Antibody Fv edits against a bacterial DNA helicase

The surface covered by this binder is a mostly helical stretch near the N-terminus of the target sequence, with a mix of aromatic and charged side chains. The target is a bacterial DNA helicase, possibly just one domain of it. All structures and outcomes here were predicted rather than measured, and real binding may differ.

Target sequence: MAVEPEFFPQYDELPKEIKKKLKKQLSYLKDNPRHNSLQIHKLEGTDFLEFYIDKGYRCVFKQEGNVYKLYFVGTHKLIDRF

Starting Fv: VH: QVQLQESGPGLVKPSETLSLTCTVSGFSVSKYISHWVRQAPGKGLEWLGVIYKKGDTDYNTPFTSRLTISVDTSKNQFSLKLSSVTAADTAVYYCAREQGAPMAHWGQGTLVTVSS VL: EIVLTQSPDFQSVTPKEKVTITCRASQSVVLFLHWYQQKPDQSPKLLIKHIEYLQSGIPSRFSGSGSGTDFTLTINSLEAEDAATYYCQQTFDEPLTFGQGTKLEIK

This is the structural model for those sequences.
């Protein structure tokens, strides 16, 4: 699993509880990407995928070969402008 | 330039309270997550606890009854109080700022000796 | 609590040689594994965050690799200034924990 460097400042802005939920979701993405809580889907008109962290937060990623690469994390409103 | 500086007494008597302050500059203490870490002489690093942006805290398990971490935003400082100290609490104490999950910025450390 | 076990505890190394330090976690930390360098009487210095991301100003001879539970810090051509103690750290779950440290000395 890899990240774009711009991901780190976005992670820093997350509330404590959202960071905790993100870590749980990243464990699922690594071990069982079909876990129901992830609700993985494709962002329309792009090659990017997103998974749910909770009702207000999402993570945008891409599968590059055998590696998931994280691009963006934030509120639903910020992701919609991606 | 991000800077953190520990201050406080270098000698504390057994059973008393160890009290340290971290003064920060180059950033607002209210906008970052701050940690305390210690290192006994010749030993490894031990995480003590964290204070989050909103002022809530988490402490390492052995310290939950003795440790208090607090923030004073008007002075741009955060603090550590460790009650009921023993010789086992002799260590260099570091304050640190989190960035991207790890602690990217550290104070210089201050030695606190617990001795009668 | 997640235990990080480093290997070796100590290594005496010839300059320009390749050095490998390992860190094993008692459970998966996903990508939340970081490396620090600490020289005598100095504060720890962050070298690498999230397995492989080199901090600004750290020489390119340092690299990190691994996944899940098994991680490696590599120094490709050891310099005299690299004599220090190296720590891995996990930030996946509280309490945050460090490995016991690996001390590198120059032969």
């Amino acid at each position: 699993m890899a990240v774009e460097p711009e991901f780190f400042p976005q992670y820093d802005e997350l509330p404590k509880e959202i960071k905790k939920k993100l870590k749980k979701q990243l464990s699922y993405l690594k071990d069982n990407p079909r876990h129901n809580s992830l609700q993985i889907h494709k962002l329309e008109g792009t090659d990017f995928l997103e998974f749910y962290i909770d009702k207000g937060y999402r993570c945008v990623f891409k599968q590059e070969g055998n590696v998931y690469k994280l691009y963006f994390v934030g509120t639903h409103k910020l992701i919609d402008r991606f | 330039q991000v800077q953190l500086q520990e201050s406080g007494p270098g000698l504390v008597k057994p059973s008393e309270t160890l009290s340290l302050t971290c003064t920060v500059s180059g950033f607002s203490v209210s906008k970052y997550i701050s940690h305390w870490v210690r290192q006994a002489p010749g030993k490894g690093l031990e995480w003590l606890g964290v204070i989050y942006k909103k002022g809530d805290t988490d402490y390492n398990t052995p310290f939950t009854s003795r440790l208090t971490i607090s923030v004073d935003t008007s002075k741009n400082q955060f603090s550590l109080k460790l009650s009921s100290v023993t010789a086992a609490d002799t260590a260099v104490y570091y304050c640190a700022r989190e960035q991207g999950a790890p602690m990217a910025h550290w104070g210089q450390g201050t030695l606190v000796t617990v001795s009668s | 609590e997640i235990v990080l076990t480093q290997s070796p505890d100590f290594q005496s190394v010839t300059p320009k040689e390749k050095v490998t330090i390992t860190c094993r976690a008692s459970q998966s930390v996903v990508l939340f594994l970081h490396w620090y360098q600490q020289k005598p009487d100095q504060s720890p210095k962050l070298l690498i965050k999230h397995i492989e991301y080199l901090q600004s100003g750290i020489p390119s001879r340092f690299s990190g690799s691994g996944s899940g539970t098994d991680f490696t810090l590599t120094i490709n051509s050891l310099e005299a200034e690299d004599a220090a103690t190296y720590y891995c750290q996990q930030t996946f779950d509280e309490p945050l924990t460090f490995g016991q440290g690996t001390k590198l000395e120059i032969k």

H: and L: mark the binder's heavy and light chains, and residues without a prefix belong to the target. Numbering runs sequentially along each chain and follows no antibody scheme. Each candidate was built on the current lead and compared with it, beginning with the starting Fv.

Under H:G100S/L:V30F, predicted affinity for the target went down. The pair put a small hydroxyl side chain on a CDR-H3 glycine and replaced a CDR-L1 valine with an aromatic ring. Neither this candidate nor the starting Fv could be placed reliably on the target, so contacts could not explain the drop, and neither edit could be blamed alone.

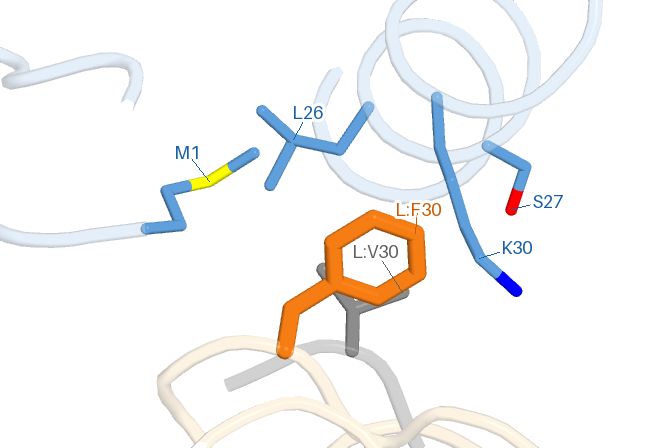
L:V30F near target M1, L26, S27 and K30, with the old side chain in gray, the new one in orange and target residues in blue. Throughout, dashed lines are the polar contacts of just the one model drawn; only those that persist from model to model count as bonds in the text.

Introducing H:E98A gave a decline in modelled binding. The edit removed a negative charge from CDR-H3. An acid could plausibly be useful against such a lysine-rich target, but the binding geometry was too uncertain at this stage to identify a partner.

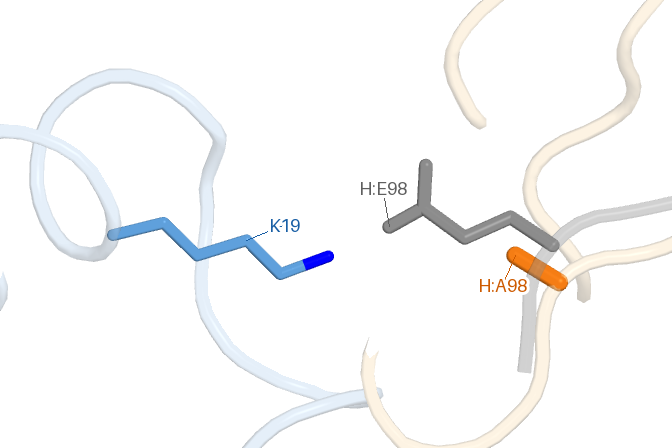
H:E98A shown with target K19.

H:D56W was predicted to be unfavorable for binding. It traded a small CDR-H2 acid for a bulky indole, changing charge and size together. Without a trustworthy pose, there was no telling which mattered.

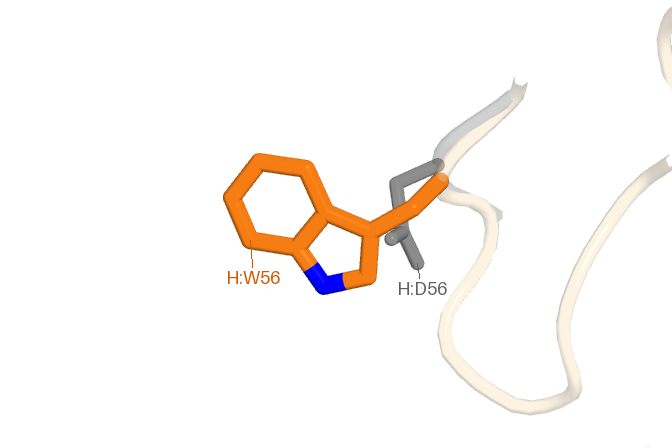
H:D56W, with the old binder laid onto the new pose and no target residue close enough to draw.

With H:A101H, computed binding deteriorated versus the current lead. Histidine placed a larger, polar ring where CDR-H3 had carried only a methyl group. Crowding was one possible cause, although the docking remained too unsettled to show it.

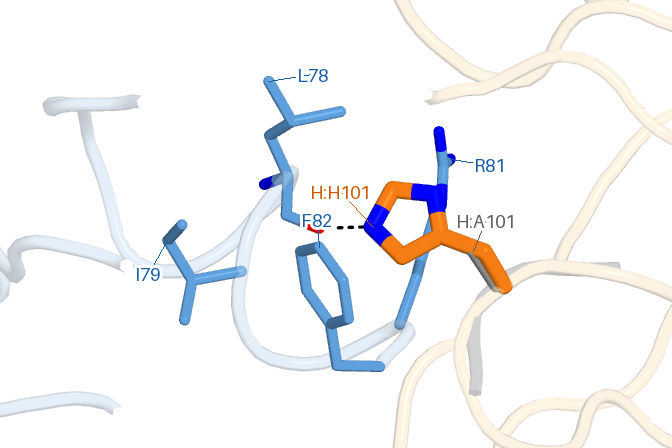
H:A101H with target L78, I79, R81 and F82, the old binder laid onto the new pose.

In the L:V30G variant, predicted recognition of the target was poorer. Glycine removed a hydrophobic side chain and may have loosened CDR-L1, but again there were no dependable contacts to check. The starting Fv remained the current lead.

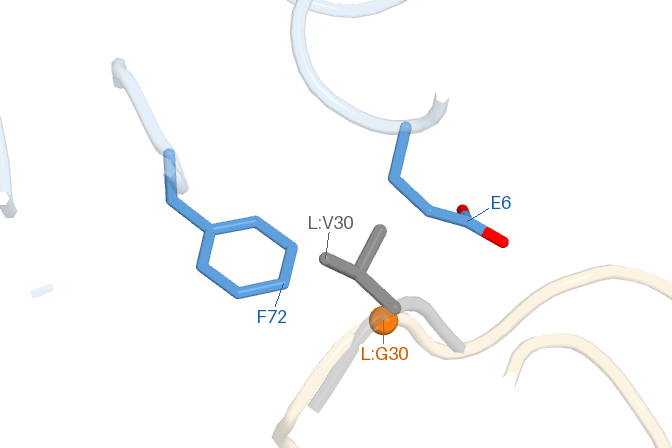
L:V30G with target E6 and F72, the old binder laid onto the new pose.

There was reason to expect that H:A101G made binding stronger. The Fv now took up a credible pose, in which H:G101 just grazed Y11 and D12. Losing the methyl group, or gaining glycine's backbone freedom, may have helped CDR-H3 settle against that helix. This candidate became the current lead, and H:A101G was carried forward.

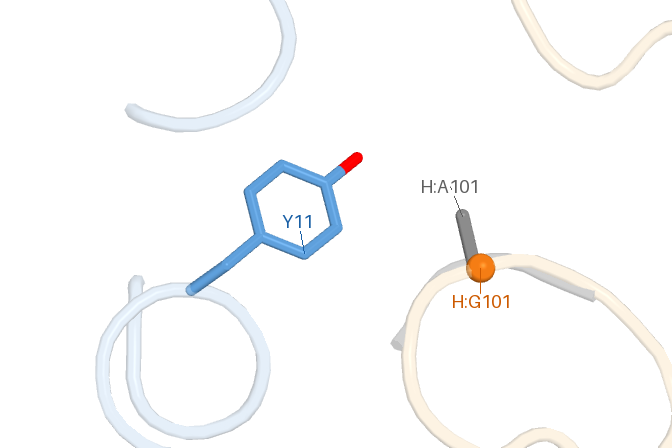
H:A101G shown with target Y11.

Under L:F32S/L:Y53F, predicted affinity fell sharply. In the current lead, L:F32 of CDR-L1 rested against Y11, K23 and L26, while L:Y53 of CDR-L2 lay against V3 and F8 and hydrogen-bonded to the V3 backbone. The candidate had no reliable placement. Serine cannot supply a ring's nonpolar surface, and phenylalanine lacks tyrosine's hydroxyl, so either edit could have contributed. Neither was kept.

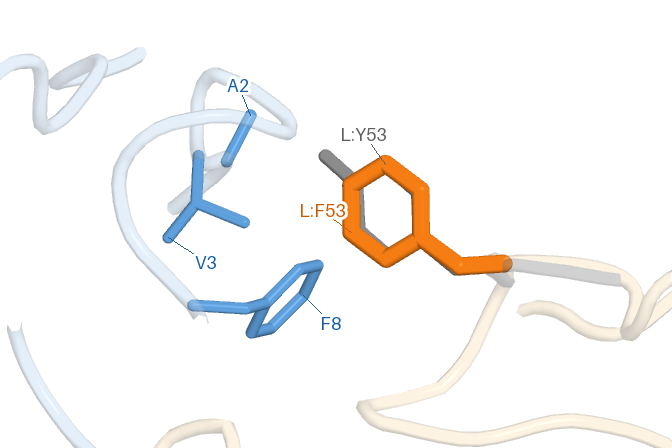
L:Y53F with target A2, V3 and F8, the variant laid onto the earlier design's pose.

Introducing H:G101F brought a steep decline in modelled binding. Glycine's light contact with Y11 and D12 gave way to a complex with no well-defined arrangement. Together with the histidine result, this suggested that the position had too little room for a ring, even with an aromatic target residue nearby.

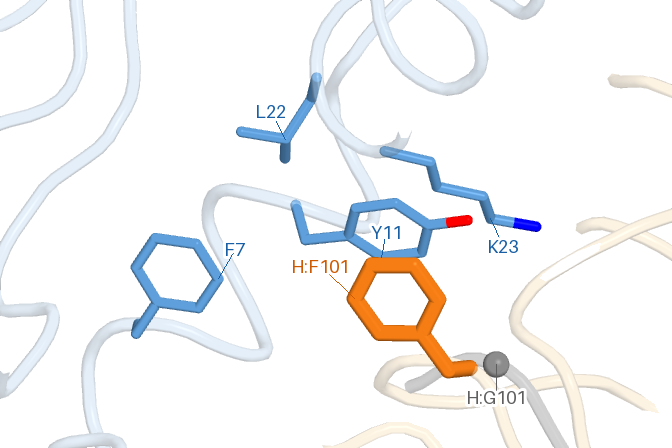
H:G101F shown with target F7, Y11, L22 and K23.

H:Y52D was predicted to be highly favorable for binding. Both the old tyrosine and the new aspartate in CDR-H2 sat against K16, and a short acid plausibly suited that lysine better, despite also lying near the negative E17. Elsewhere, H:K54 gained a salt bridge with E17 and L:S28 gained a hydrogen bond to K30, while H:D56 lost its salt bridge with K16. The benefit may therefore have come partly from a wider adjustment of the interface. The candidate became the current lead, carrying H:Y52D and H:A101G.

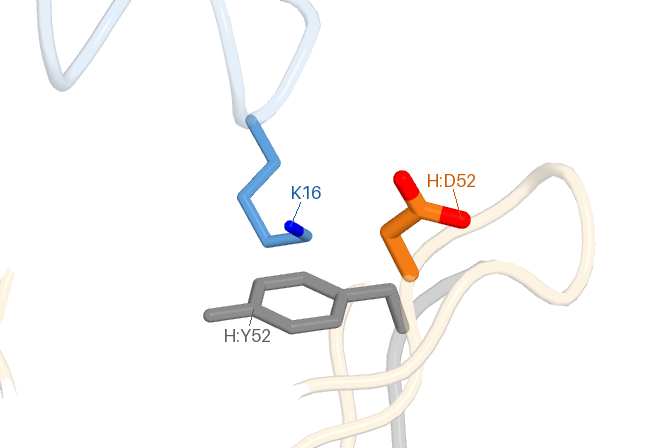
H:Y52D shown with target K16.

With H:S34H/H:Q99N, computed binding deteriorated greatly versus the current lead. The CDR-H1 residue made no consistent target contact as either serine or histidine, and the CDR-H3 residue only brushed D12 as either amide. H:K53 even gained a salt bridge with E13, and L:L31 came to rest on V3, so the contacts did not explain the loss. Histidine might have disturbed packing within the Fv, but the two edits were not tested separately.

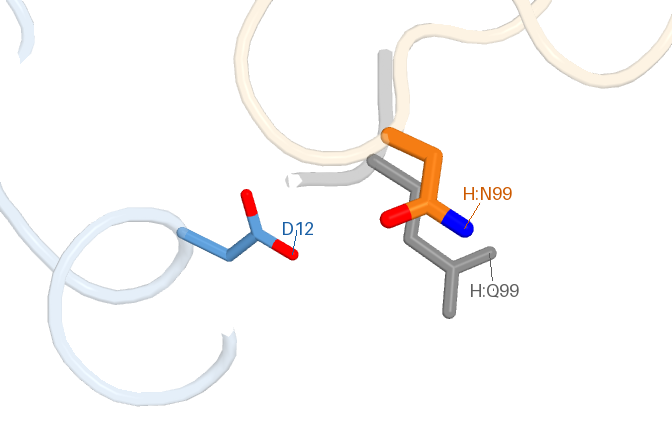
H:Q99N shown with target D12.

In the H:G100D/H:G101A variant, predicted recognition of the target was about unchanged. H:D100 kept the backbone hydrogen bond that glycine had made to D12 and added packing against F8, but brought its negative charge close to that of D12. H:A101 leaned on Y11, which glycine had only grazed. Gains and costs may have cancelled, and alanine was evidently tolerated in this setting. The current lead kept both glycines.

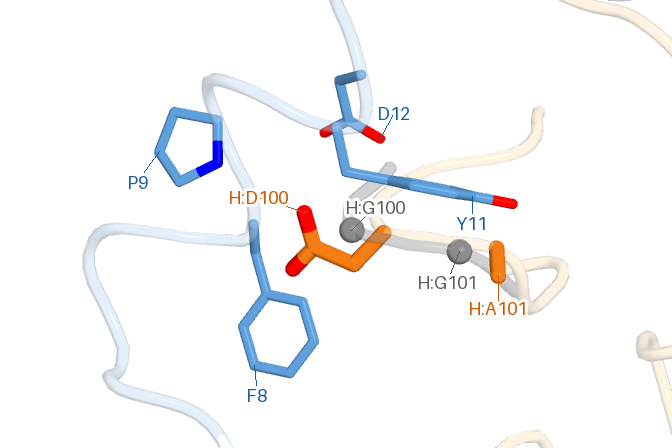
H:G100D/H:G101A shown with target F8, P9, Y11 and D12.

There was reason to expect that H:D58S made binding weaker. H:D58 in CDR-H2 had formed a salt bridge with K16, which serine reduced to a hydrogen bond. L:E94 picked up a salt bridge with K16 and L:V30 met S27, while the hydrogen bond from L:S28 to K30 disappeared. The new contacts apparently did not make up for what was lost.

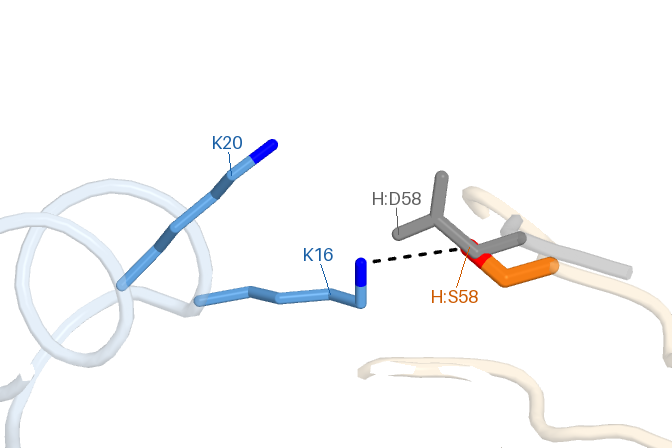
H:D58S shown with target K16 and K20.

Under H:D58T, predicted affinity went down a long way. Threonine likewise offered K16 only a hydrogen bond, and L:E94 again paired with the lysine. Two neutral replacements losing ground pointed to the charge of H:D58 as the useful feature. Threonine's branched shape may have added a penalty, though the contacts did not show why it fared worse than serine.

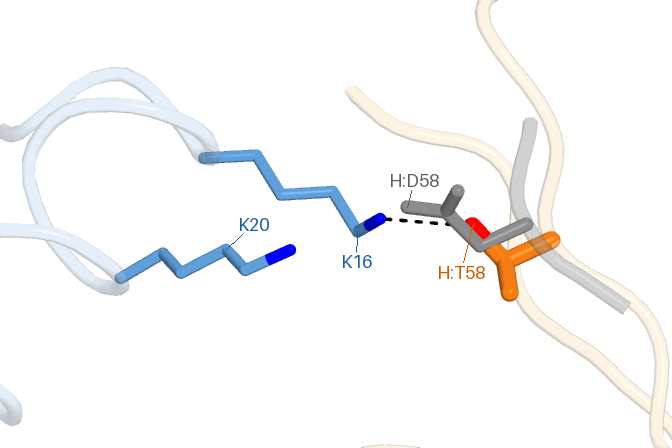
H:D58T shown with target K16 and K20.

Introducing H:G100D/L:T91D gave an improvement in modelled binding. H:D100 again added contact with F8 and kept the backbone hydrogen bond to D12, despite their like charges. In CDR-L3, L:D91 preserved the backbone hydrogen bond that threonine had made to K23. L:V30 and L:F92 both gained packing against S27, while H:K54 lost its salt bridge with E17.

An acid near K23 could have been electrostatically helpful, although no salt bridge appeared there. Because the earlier H:G100D candidate also carried H:G101A, the comparison isolated neither of the present edits. Both were carried forward into the current lead.

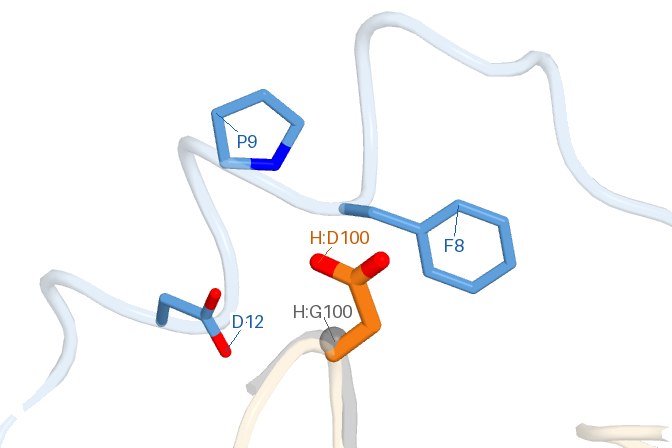
H:G100D shown with target F8, P9 and D12.

H:K53A was predicted to be roughly neutral for binding. The CDR-H2 lysine had hydrogen-bonded to the backbone of D12, whereas alanine made no lasting target contact. Meanwhile, H:I33 gained packing against K16. Either the hydrogen bond was worth little or the new contact offset its loss, and the current lead kept H:K53.

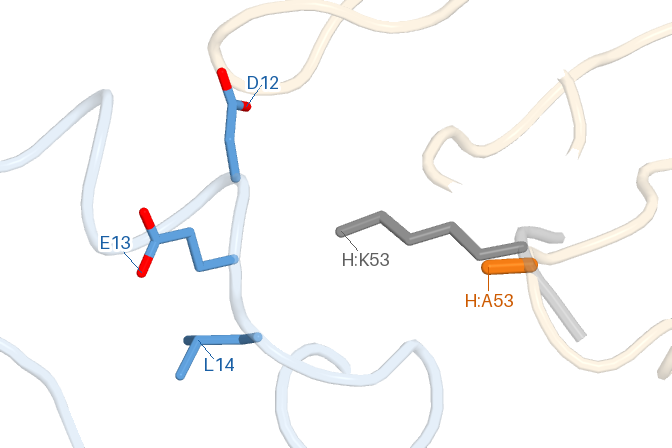
H:K53A shown with target D12, E13 and L14.

The best design overall was H:Y52D/H:G100D/H:A101G/L:T91D. It had a confidently modelled interface and was predicted to bind far better than the starting Fv.

Final Fv: VH: QVQLQESGPGLVKPSETLSLTCTVSGFSVSKYISHWVRQAPGKGLEWLGVIDKKGDTDYNTPFTSRLTISVDTSKNQFSLKLSSVTAADTAVYYCAREQDGPMAHWGQGTLVTVSS VL: EIVLTQSPDFQSVTPKEKVTITCRASQSVVLFLHWYQQKPDQSPKLLIKHIEYLQSGIPSRFSGSGSGTDFTLTINSLEAEDAATYYCQQDFDEPLTFGQGTKLEIK

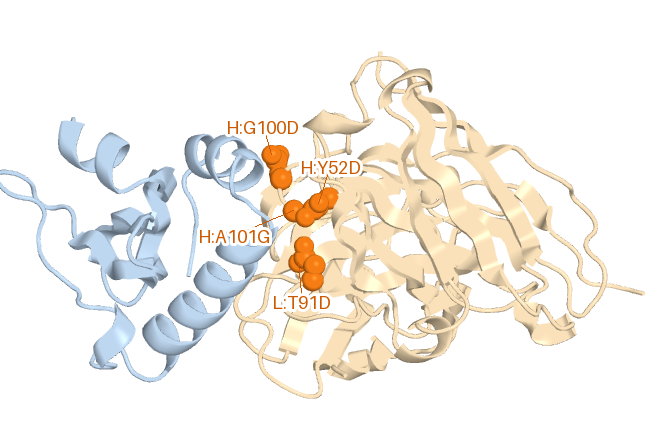
The whole final complex, with the target in pale blue, the binder in pale orange and the side chains that differ from the start as orange spheres.

Against this target, the predictions favored acids facing the helical lysines. H:D52 and H:D58 met K16, H:E98 formed a salt bridge with K19, and L:D91 sat by K23. Single edits supported the three heavy-chain acids, while L:D91 was supported only in combination with H:D100, which lay against F8 and D12.

The favored interface also covered the target's nonpolar surface with light-chain aromatics: L:F32 on Y11, K23 and L26, L:Y53 on V3 and F8, and L:F92 on K23 and S27. L:K49 and L:H50 added to the packing around F8, and the aliphatic L:V30 and L:L31 covered M1, although most of these light-chain positions were never varied alone. Beside Y11, the predictions preferred a very small residue at H:101, with glycine the best-supported choice. They argued against putting a ring there, neutralizing H:D58 or H:E98, cutting L:V30 back to glycine, placing tryptophan at H:56, or making the paired edits L:F32S/L:Y53F, H:S34H/H:Q99N and H:G100S/L:V30F.